Client: My target is the ribonuclease E inhibitor RraB from Campylobacter curvus, and I have a 66-residue minibinder. How does it sit?

Target: MQNFKVLRNLADNGDNASLPRDVDHFIDFDSEKDMENFGQKIEQIGYKILSKQSPREDLKKFSINIMRNQNLENIDEDTWELINLAKDFNGVYDGWGCPIAK

Starting design: SLEEIKKLIEEKVKEGEPVRIKLGSEKEIDEVLEIVKEVKEKNKDKEFDIFIIVLNRLIHIYIEVK

Consultant: The structures, and every verdict on binding, are computed rather than measured. The binder's second strand pairs with the target, forming backbone hydrogen bonds from Ile50, Ile52 and Val54 to target Ile100, Cys98 and Trp96. Its second helix lies against a target helix, touching Lys5, Val6, Asn9 and Asn13 there. This design is the current lead.

Client: In the first round, is mutating the binder with Val54Arg + Asn56Ser expected to enhance or reduce affinity?

Consultant: It is expected to reduce it. Val54 packs against target Val6 and Trp96, while the backbone of loop residue Asn56 bonds to target Asp94. Arginine may suit that nonpolar patch poorly, but the variant has no reliable pose to inspect.

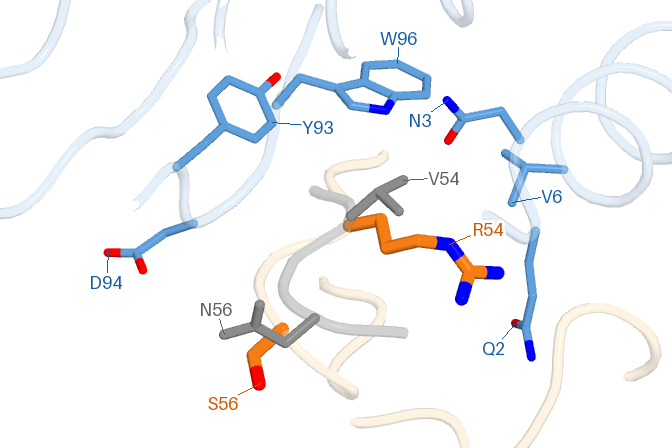
Val54Arg + Asn56Ser overlaid on the lead's pose, with old side chains gray, new ones orange, and target residues, including Val6, Asp94 and Trp96, blue. Only one of the repeated predictions is pictured each time, with dashes for its possible hydrogen bonds; some don't hold up in repeat predictions, and the text doesn't count them.

Client: How does Glu26Phe + Ile29Gln compare with the current lead in affinity?

Consultant: It is predicted to fall far short. In the lead's second helix, Glu26 rests against target Lys5, and Ile29 against target Val6 and Asn9. Losing both a charge and a hydrophobic contact may unseat the helix, though the variant's placement is uncertain.

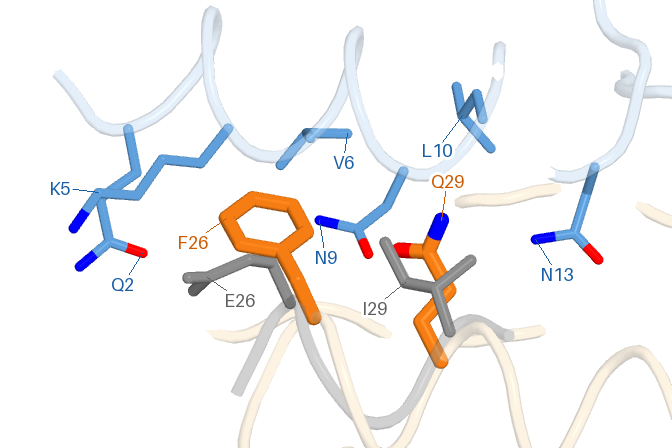
Glu26Phe + Ile29Gln on the lead's pose, beside target Lys5, Val6 and Asn9.

Client: Does Phe51Ala + Arg57Lys give better affinity?

Consultant: No, much poorer predicted affinity, with no dependable pose. Phe51 on the pairing strand covers target Cys98 and Pro99, and loop residue Arg57 touches target Gln2. Lysine keeps the charge, but alanine probably cannot replace the ring's packing.

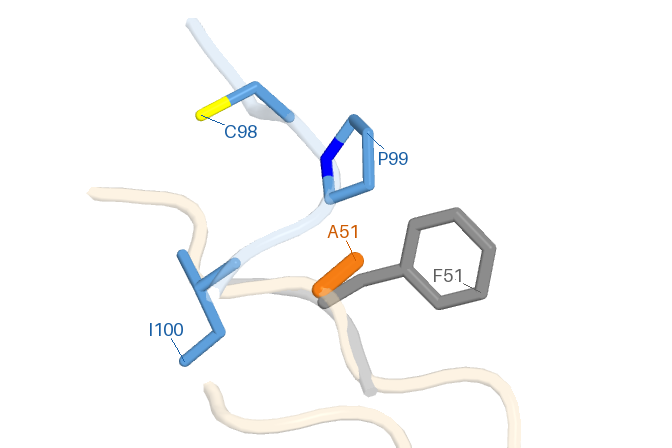
Phe51Ala on the lead's pose, near target Cys98 and Pro99.

Client: Should Phe48Glu + Val54Thr raise or lower affinity?

Consultant: The prediction is lower. Strand residue Phe48 only grazes target Lys102. Threonine keeps valine's shape but would bring a hydroxyl toward target Val6 and Trp96, a possible penalty that the unsettled model cannot confirm.

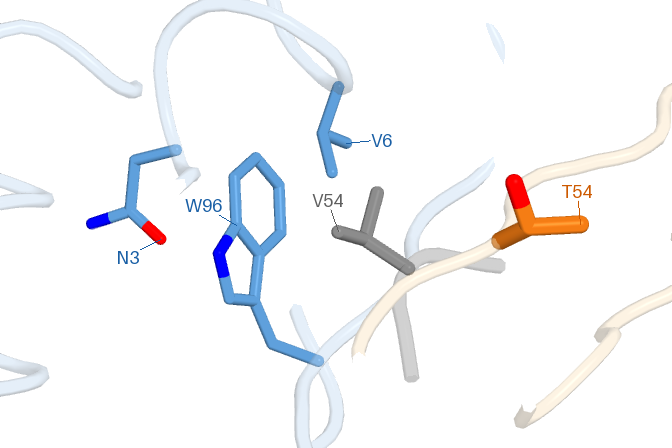
Val54Thr beside target Asn3, Val6 and Trp96.

Client: How does Asn56Asp + Ile59Ala measure up?

Consultant: Its computed affinity falls far below the lead's. Aspartate would put a negative charge near target Asp94, and alanine shortens a third-strand side chain that touches target Val6. Either could hurt, but no clear arrangement emerges.

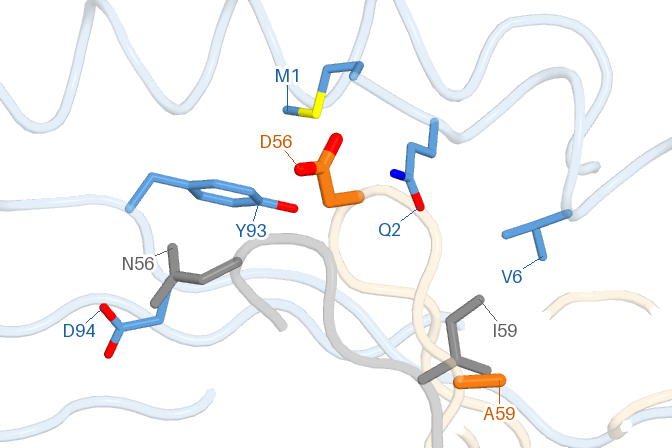
Asn56Asp + Ile59Ala on the lead's pose, near target Val6 and Asp94.

Client: Does Arg20Lys + Asp30Glu improve affinity?

Consultant: No, it is predicted to be far poorer. Arg20, on the first strand, has no lasting target contact, whereas helix residue Asp30 hydrogen-bonds to target Asn13. Glutamate's extra length might spoil that bond, although the variant cannot be placed reliably.

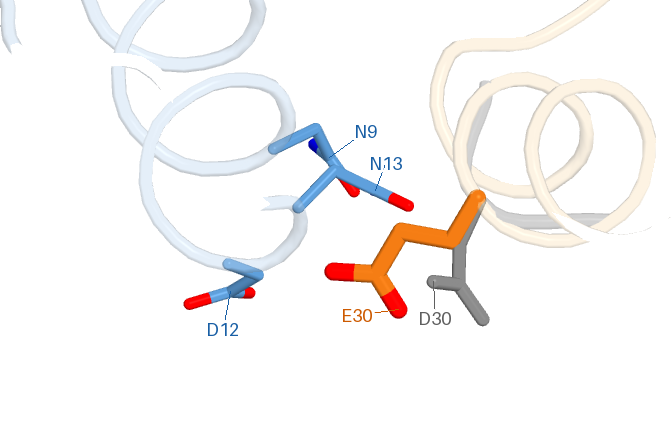
Asp30Glu on the lead's pose, near target Asn9, Asp12 and Asn13.

Client: Is Glu26Ser + Phe48Gln expected to strengthen or weaken binding?

Consultant: It is expected to weaken it greatly, and the pose is unresolved. Serine may be too short to lie against target Lys5 as Glu26 does. The ring near target Lys102 also goes, so the effects are mixed together.

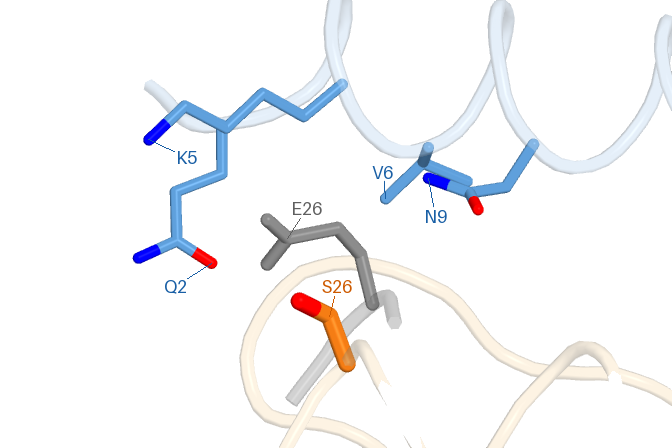
Glu26Ser on the lead's pose, near target Lys5 and Asn9.

Client: How does Asp49Glu + Ile52Tyr compare?

Consultant: It falls short in predicted affinity. Asp49 forms a salt bridge with target Lys102, and Ile52 nestles against target Leu10 and Ile100. Glutamate preserves the charge, while tyrosine may be too bulky. Without a trustworthy pose, that remains an inference.

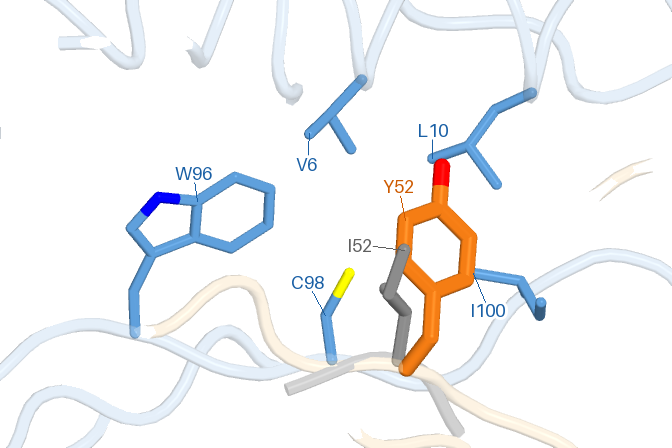
Ile52Tyr on the lead's pose, near target Leu10, Cys98 and Ile100.

Client: Does Leu33Phe + Asn56Asp bind more tightly?

Consultant: No, modelled binding is weaker and its geometry uncertain. Helix residue Leu33 fits against target Asn13 and Ile100, where a rigid ring might crowd. Aspartate again risks repelling target Asp94.

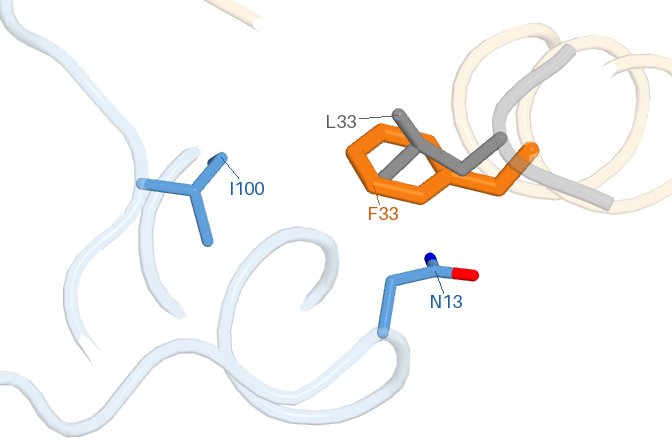
Leu33Phe beside target Asn13 and Ile100.

Client: Is Glu34Lys + Leu58Lys expected to enhance or reduce affinity?

Consultant: It is expected to enhance it greatly, and this becomes the current lead. Neither original residue steadily touches the target. Lys34, in the second helix, now brushes target Asn13, while Lys58, in the third strand, still lacks a stable contact. Binder Leu55 also loses its packing with target Gly95. These contacts do not explain the gain, though added positive charge might complement the acidic target.

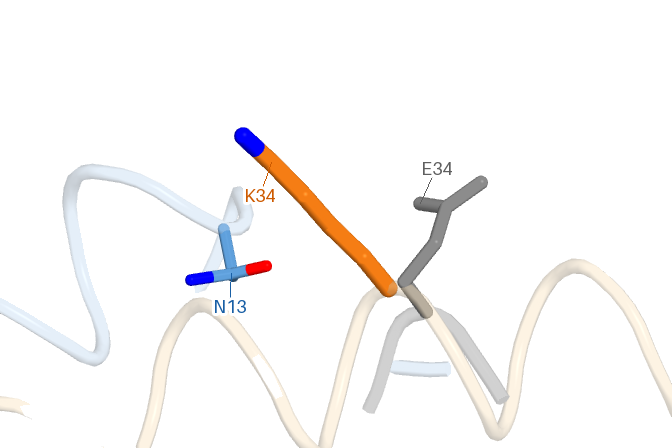
Glu34Lys beside target Asn13.

Client: How does Ile52Val + His60Tyr compare with that new lead?

Consultant: Its predicted affinity falls short. Valine keeps the backbone bond to target Cys98 and the packing with target Leu10, but no longer reaches target Ile100. Neither residue at binder position 60 steadily engages the target, so the smaller side chain at 52 is a plausible cause.

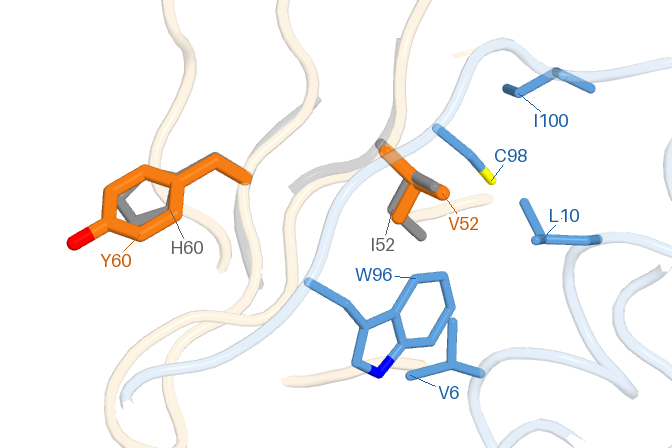
Ile52Val + His60Tyr with target Leu10, Cys98 and Ile100.

Client: Does Leu55Lys + Asn56Ser give better affinity?

Consultant: Yes, better predicted affinity, and both mutations join the current lead. Lys55 packs against target Phe26 and Asp94 as leucine does, and its charge may suit that aspartate. Ser56 retains the backbone pairing with target Asp94 and adds further hydrogen bonding to it, including through its hydroxyl. Either mutation, or both, could supply the gain.

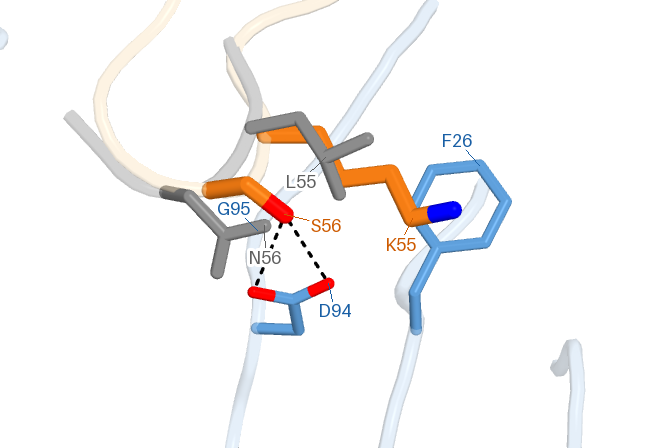
Leu55Lys + Asn56Ser beside target Phe26, Asp94 and Gly95.

Client: Should Glu26Gln + Leu33Gln raise or lower affinity?

Consultant: It is predicted to lower it sharply, leaving no convincing pose. In the current lead, Glu26 forms a salt bridge with target Lys5, and its backbone bonds to target Asn9. Glutamine cannot keep that charge pairing, and at 33 it would set a polar group against target Ile100.

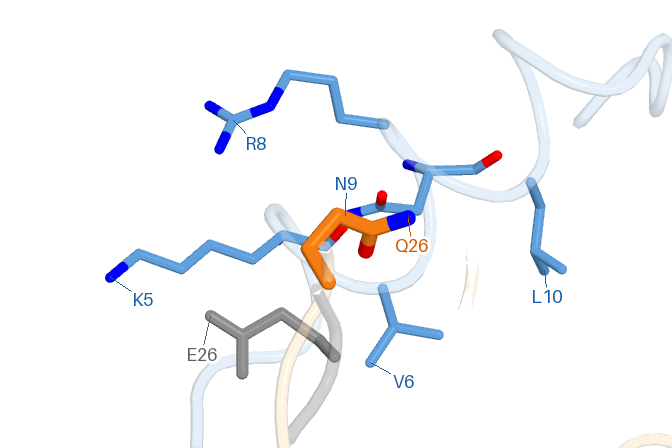
Glu26Gln on the lead's pose, near target Lys5 and Asn9.

Client: Where does Ile29Gln + Ile52Val stand against the lead?

Consultant: Far behind in computed affinity. Ile29 and Ile52 meet target Val6 and Leu10 respectively, on one face of the target helix. Making one polar and the other smaller may loosen that hydrophobic cluster, though the new contacts are uncertain.

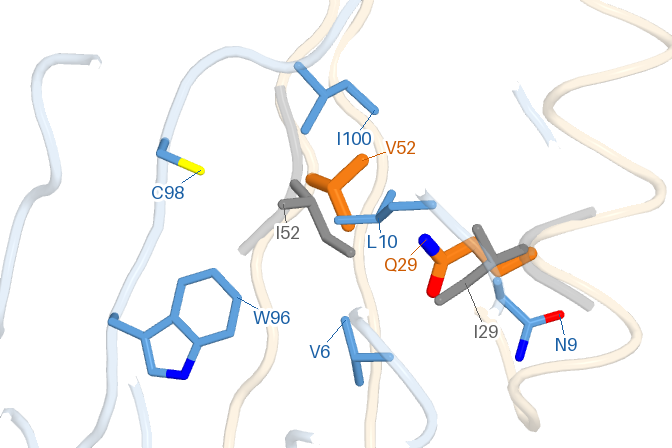
Ile29Gln + Ile52Val on the lead's pose, near target Val6, Leu10 and Ile100.

Client: Does Ile29Gln + Lys66Ser improve binding?

Consultant: No, predicted binding is much poorer, with no settled pose. Lys66, at the binder's end, makes no persistent target contact. Suspicion therefore falls on replacing Ile29's nonpolar surface against target Val6 with an amide.

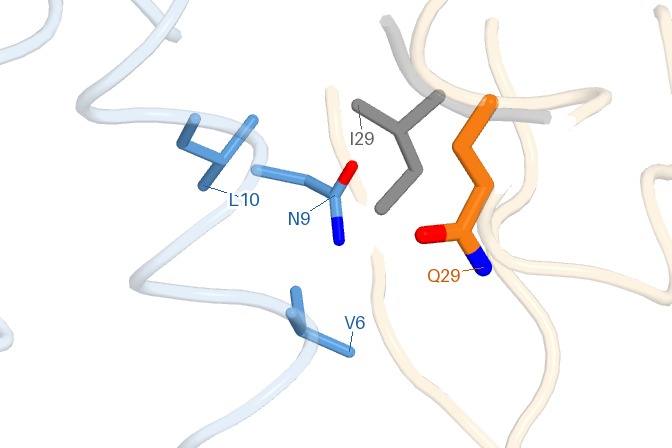
Ile29Gln on the lead's pose, near target Val6, Asn9 and Leu10.

Client: Is Glu26Phe + Val54Arg expected to strengthen or weaken binding?

Consultant: It is expected to weaken it greatly. Phe26 touches target Gln2, Lys5 and Val6 but forfeits the salt bridge. Arg54 still meets target Val6 and bonds to the backbone of target Trp96, yet stops packing against that tryptophan. Binder Ile53 gains contact with target Phe26 and Gly97, but the helix seems to slip: Ile29, Asp30 and Leu33 lose target Val6, Asn13 and Ile100 respectively.

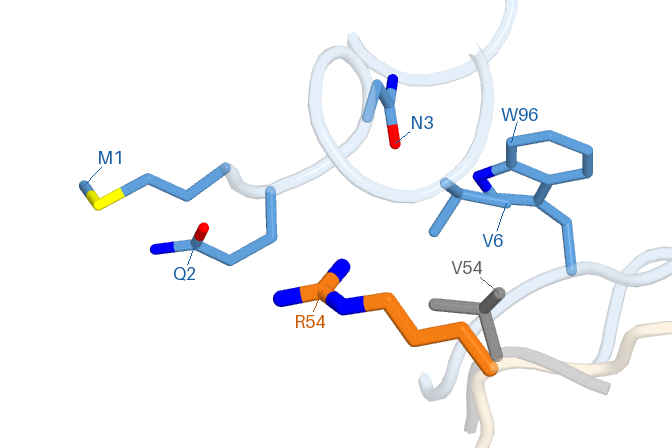
Val54Arg beside target Gln2, Val6 and Trp96.

Client: How does Gly16Asn + Val54Arg compare?

Consultant: It falls far short in modelled affinity. Binder loop position 16 has no regular target contact before or after. Arg54 keeps the strand pairing and bonds to the backbone of target Gln2, but loses valine's packing with target Val6 and Trp96. Binder Asp30 also comes near the like-charged target Asp12. The new hydrogen bond apparently cannot repay those costs.

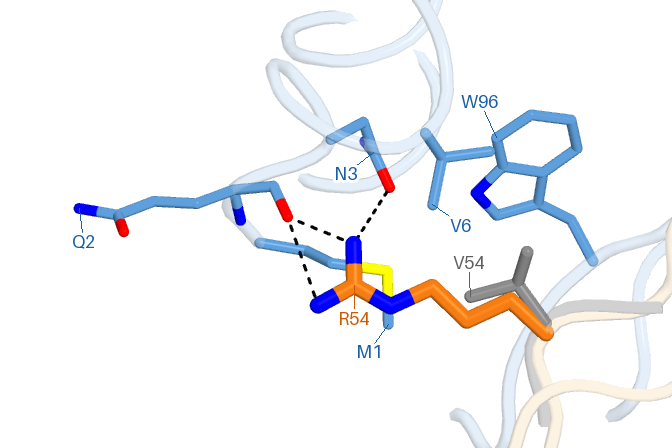
Val54Arg with target Gln2, Asn3, Val6 and Trp96.

Client: Does Lys6Arg + Ile29Gln give better affinity?

Consultant: No, far poorer predicted affinity. Lys6Arg is a conservative change in the first helix, outside the interface. As in every round containing Ile29Gln, no reliable pose emerges, which suggests that isoleucine's fit against target Val6 and Asn9 matters.

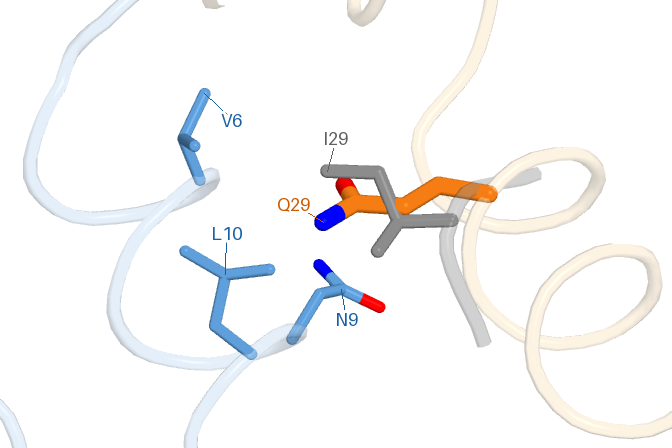
Ile29Gln overlaid on the lead's pose, beside target Val6 and Asn9.

Client: Should Ile50Trp + Ile52Tyr enhance or reduce affinity?

Consultant: A large reduction is expected. Both isoleucines lean on target Ile100 while their backbones pair with the target. Large aromatic rings could pry that pairing apart, although the model is too uncertain to show it.

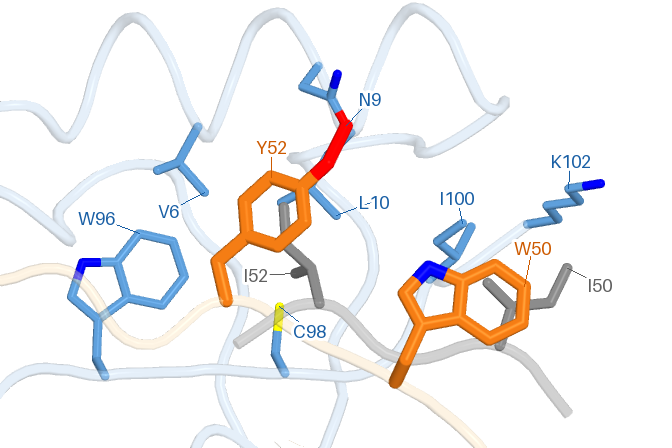
Ile50Trp + Ile52Tyr near target Leu10, Cys98 and Ile100.

Client: Which design comes out best overall?

Consultant: The one carrying Glu34Lys + Leu55Lys + Asn56Ser + Leu58Lys. It is predicted to bind far better than the start, with a confidently modelled interface.

Final design: SLEEIKKLIEEKVKEGEPVRIKLGSEKEIDEVLKIVKEVKEKNKDKEFDIFIIVKSRKIHIYIEVK

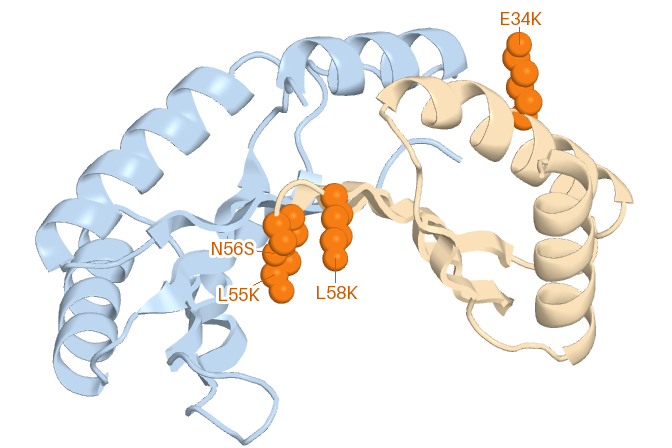
The final complex, with the target pale blue, the binder pale orange and the mutated side chains as orange spheres.

Client: What does this target want from a binder?

Consultant: The predictions favor a paired strand with closely fitting hydrophobic side chains: Ile50 and Ile52 against target Ile100, Phe51 over target Cys98 and Pro99, and Val54 against target Val6 and Trp96. On the binder's helix, they favor aliphatic Ile29 and Leu33, with Glu26 pairing with target Lys5 and Asp30 bonding to target Asn13. Polar contacts secure the strand's ends: Asp49 meets target Lys102, and Lys55 with Ser56 meets target Asp94. Binder lysines at 34 and 58 are favored together, for unclear reasons.

Because mutations come in pairs, individual assignments remain inferences. Still, the predictions argue against polar residues at binder positions 29 and 54, a larger or smaller side chain at 52, an acid at 56, and losing the ring at 51 or the negative charge at 26.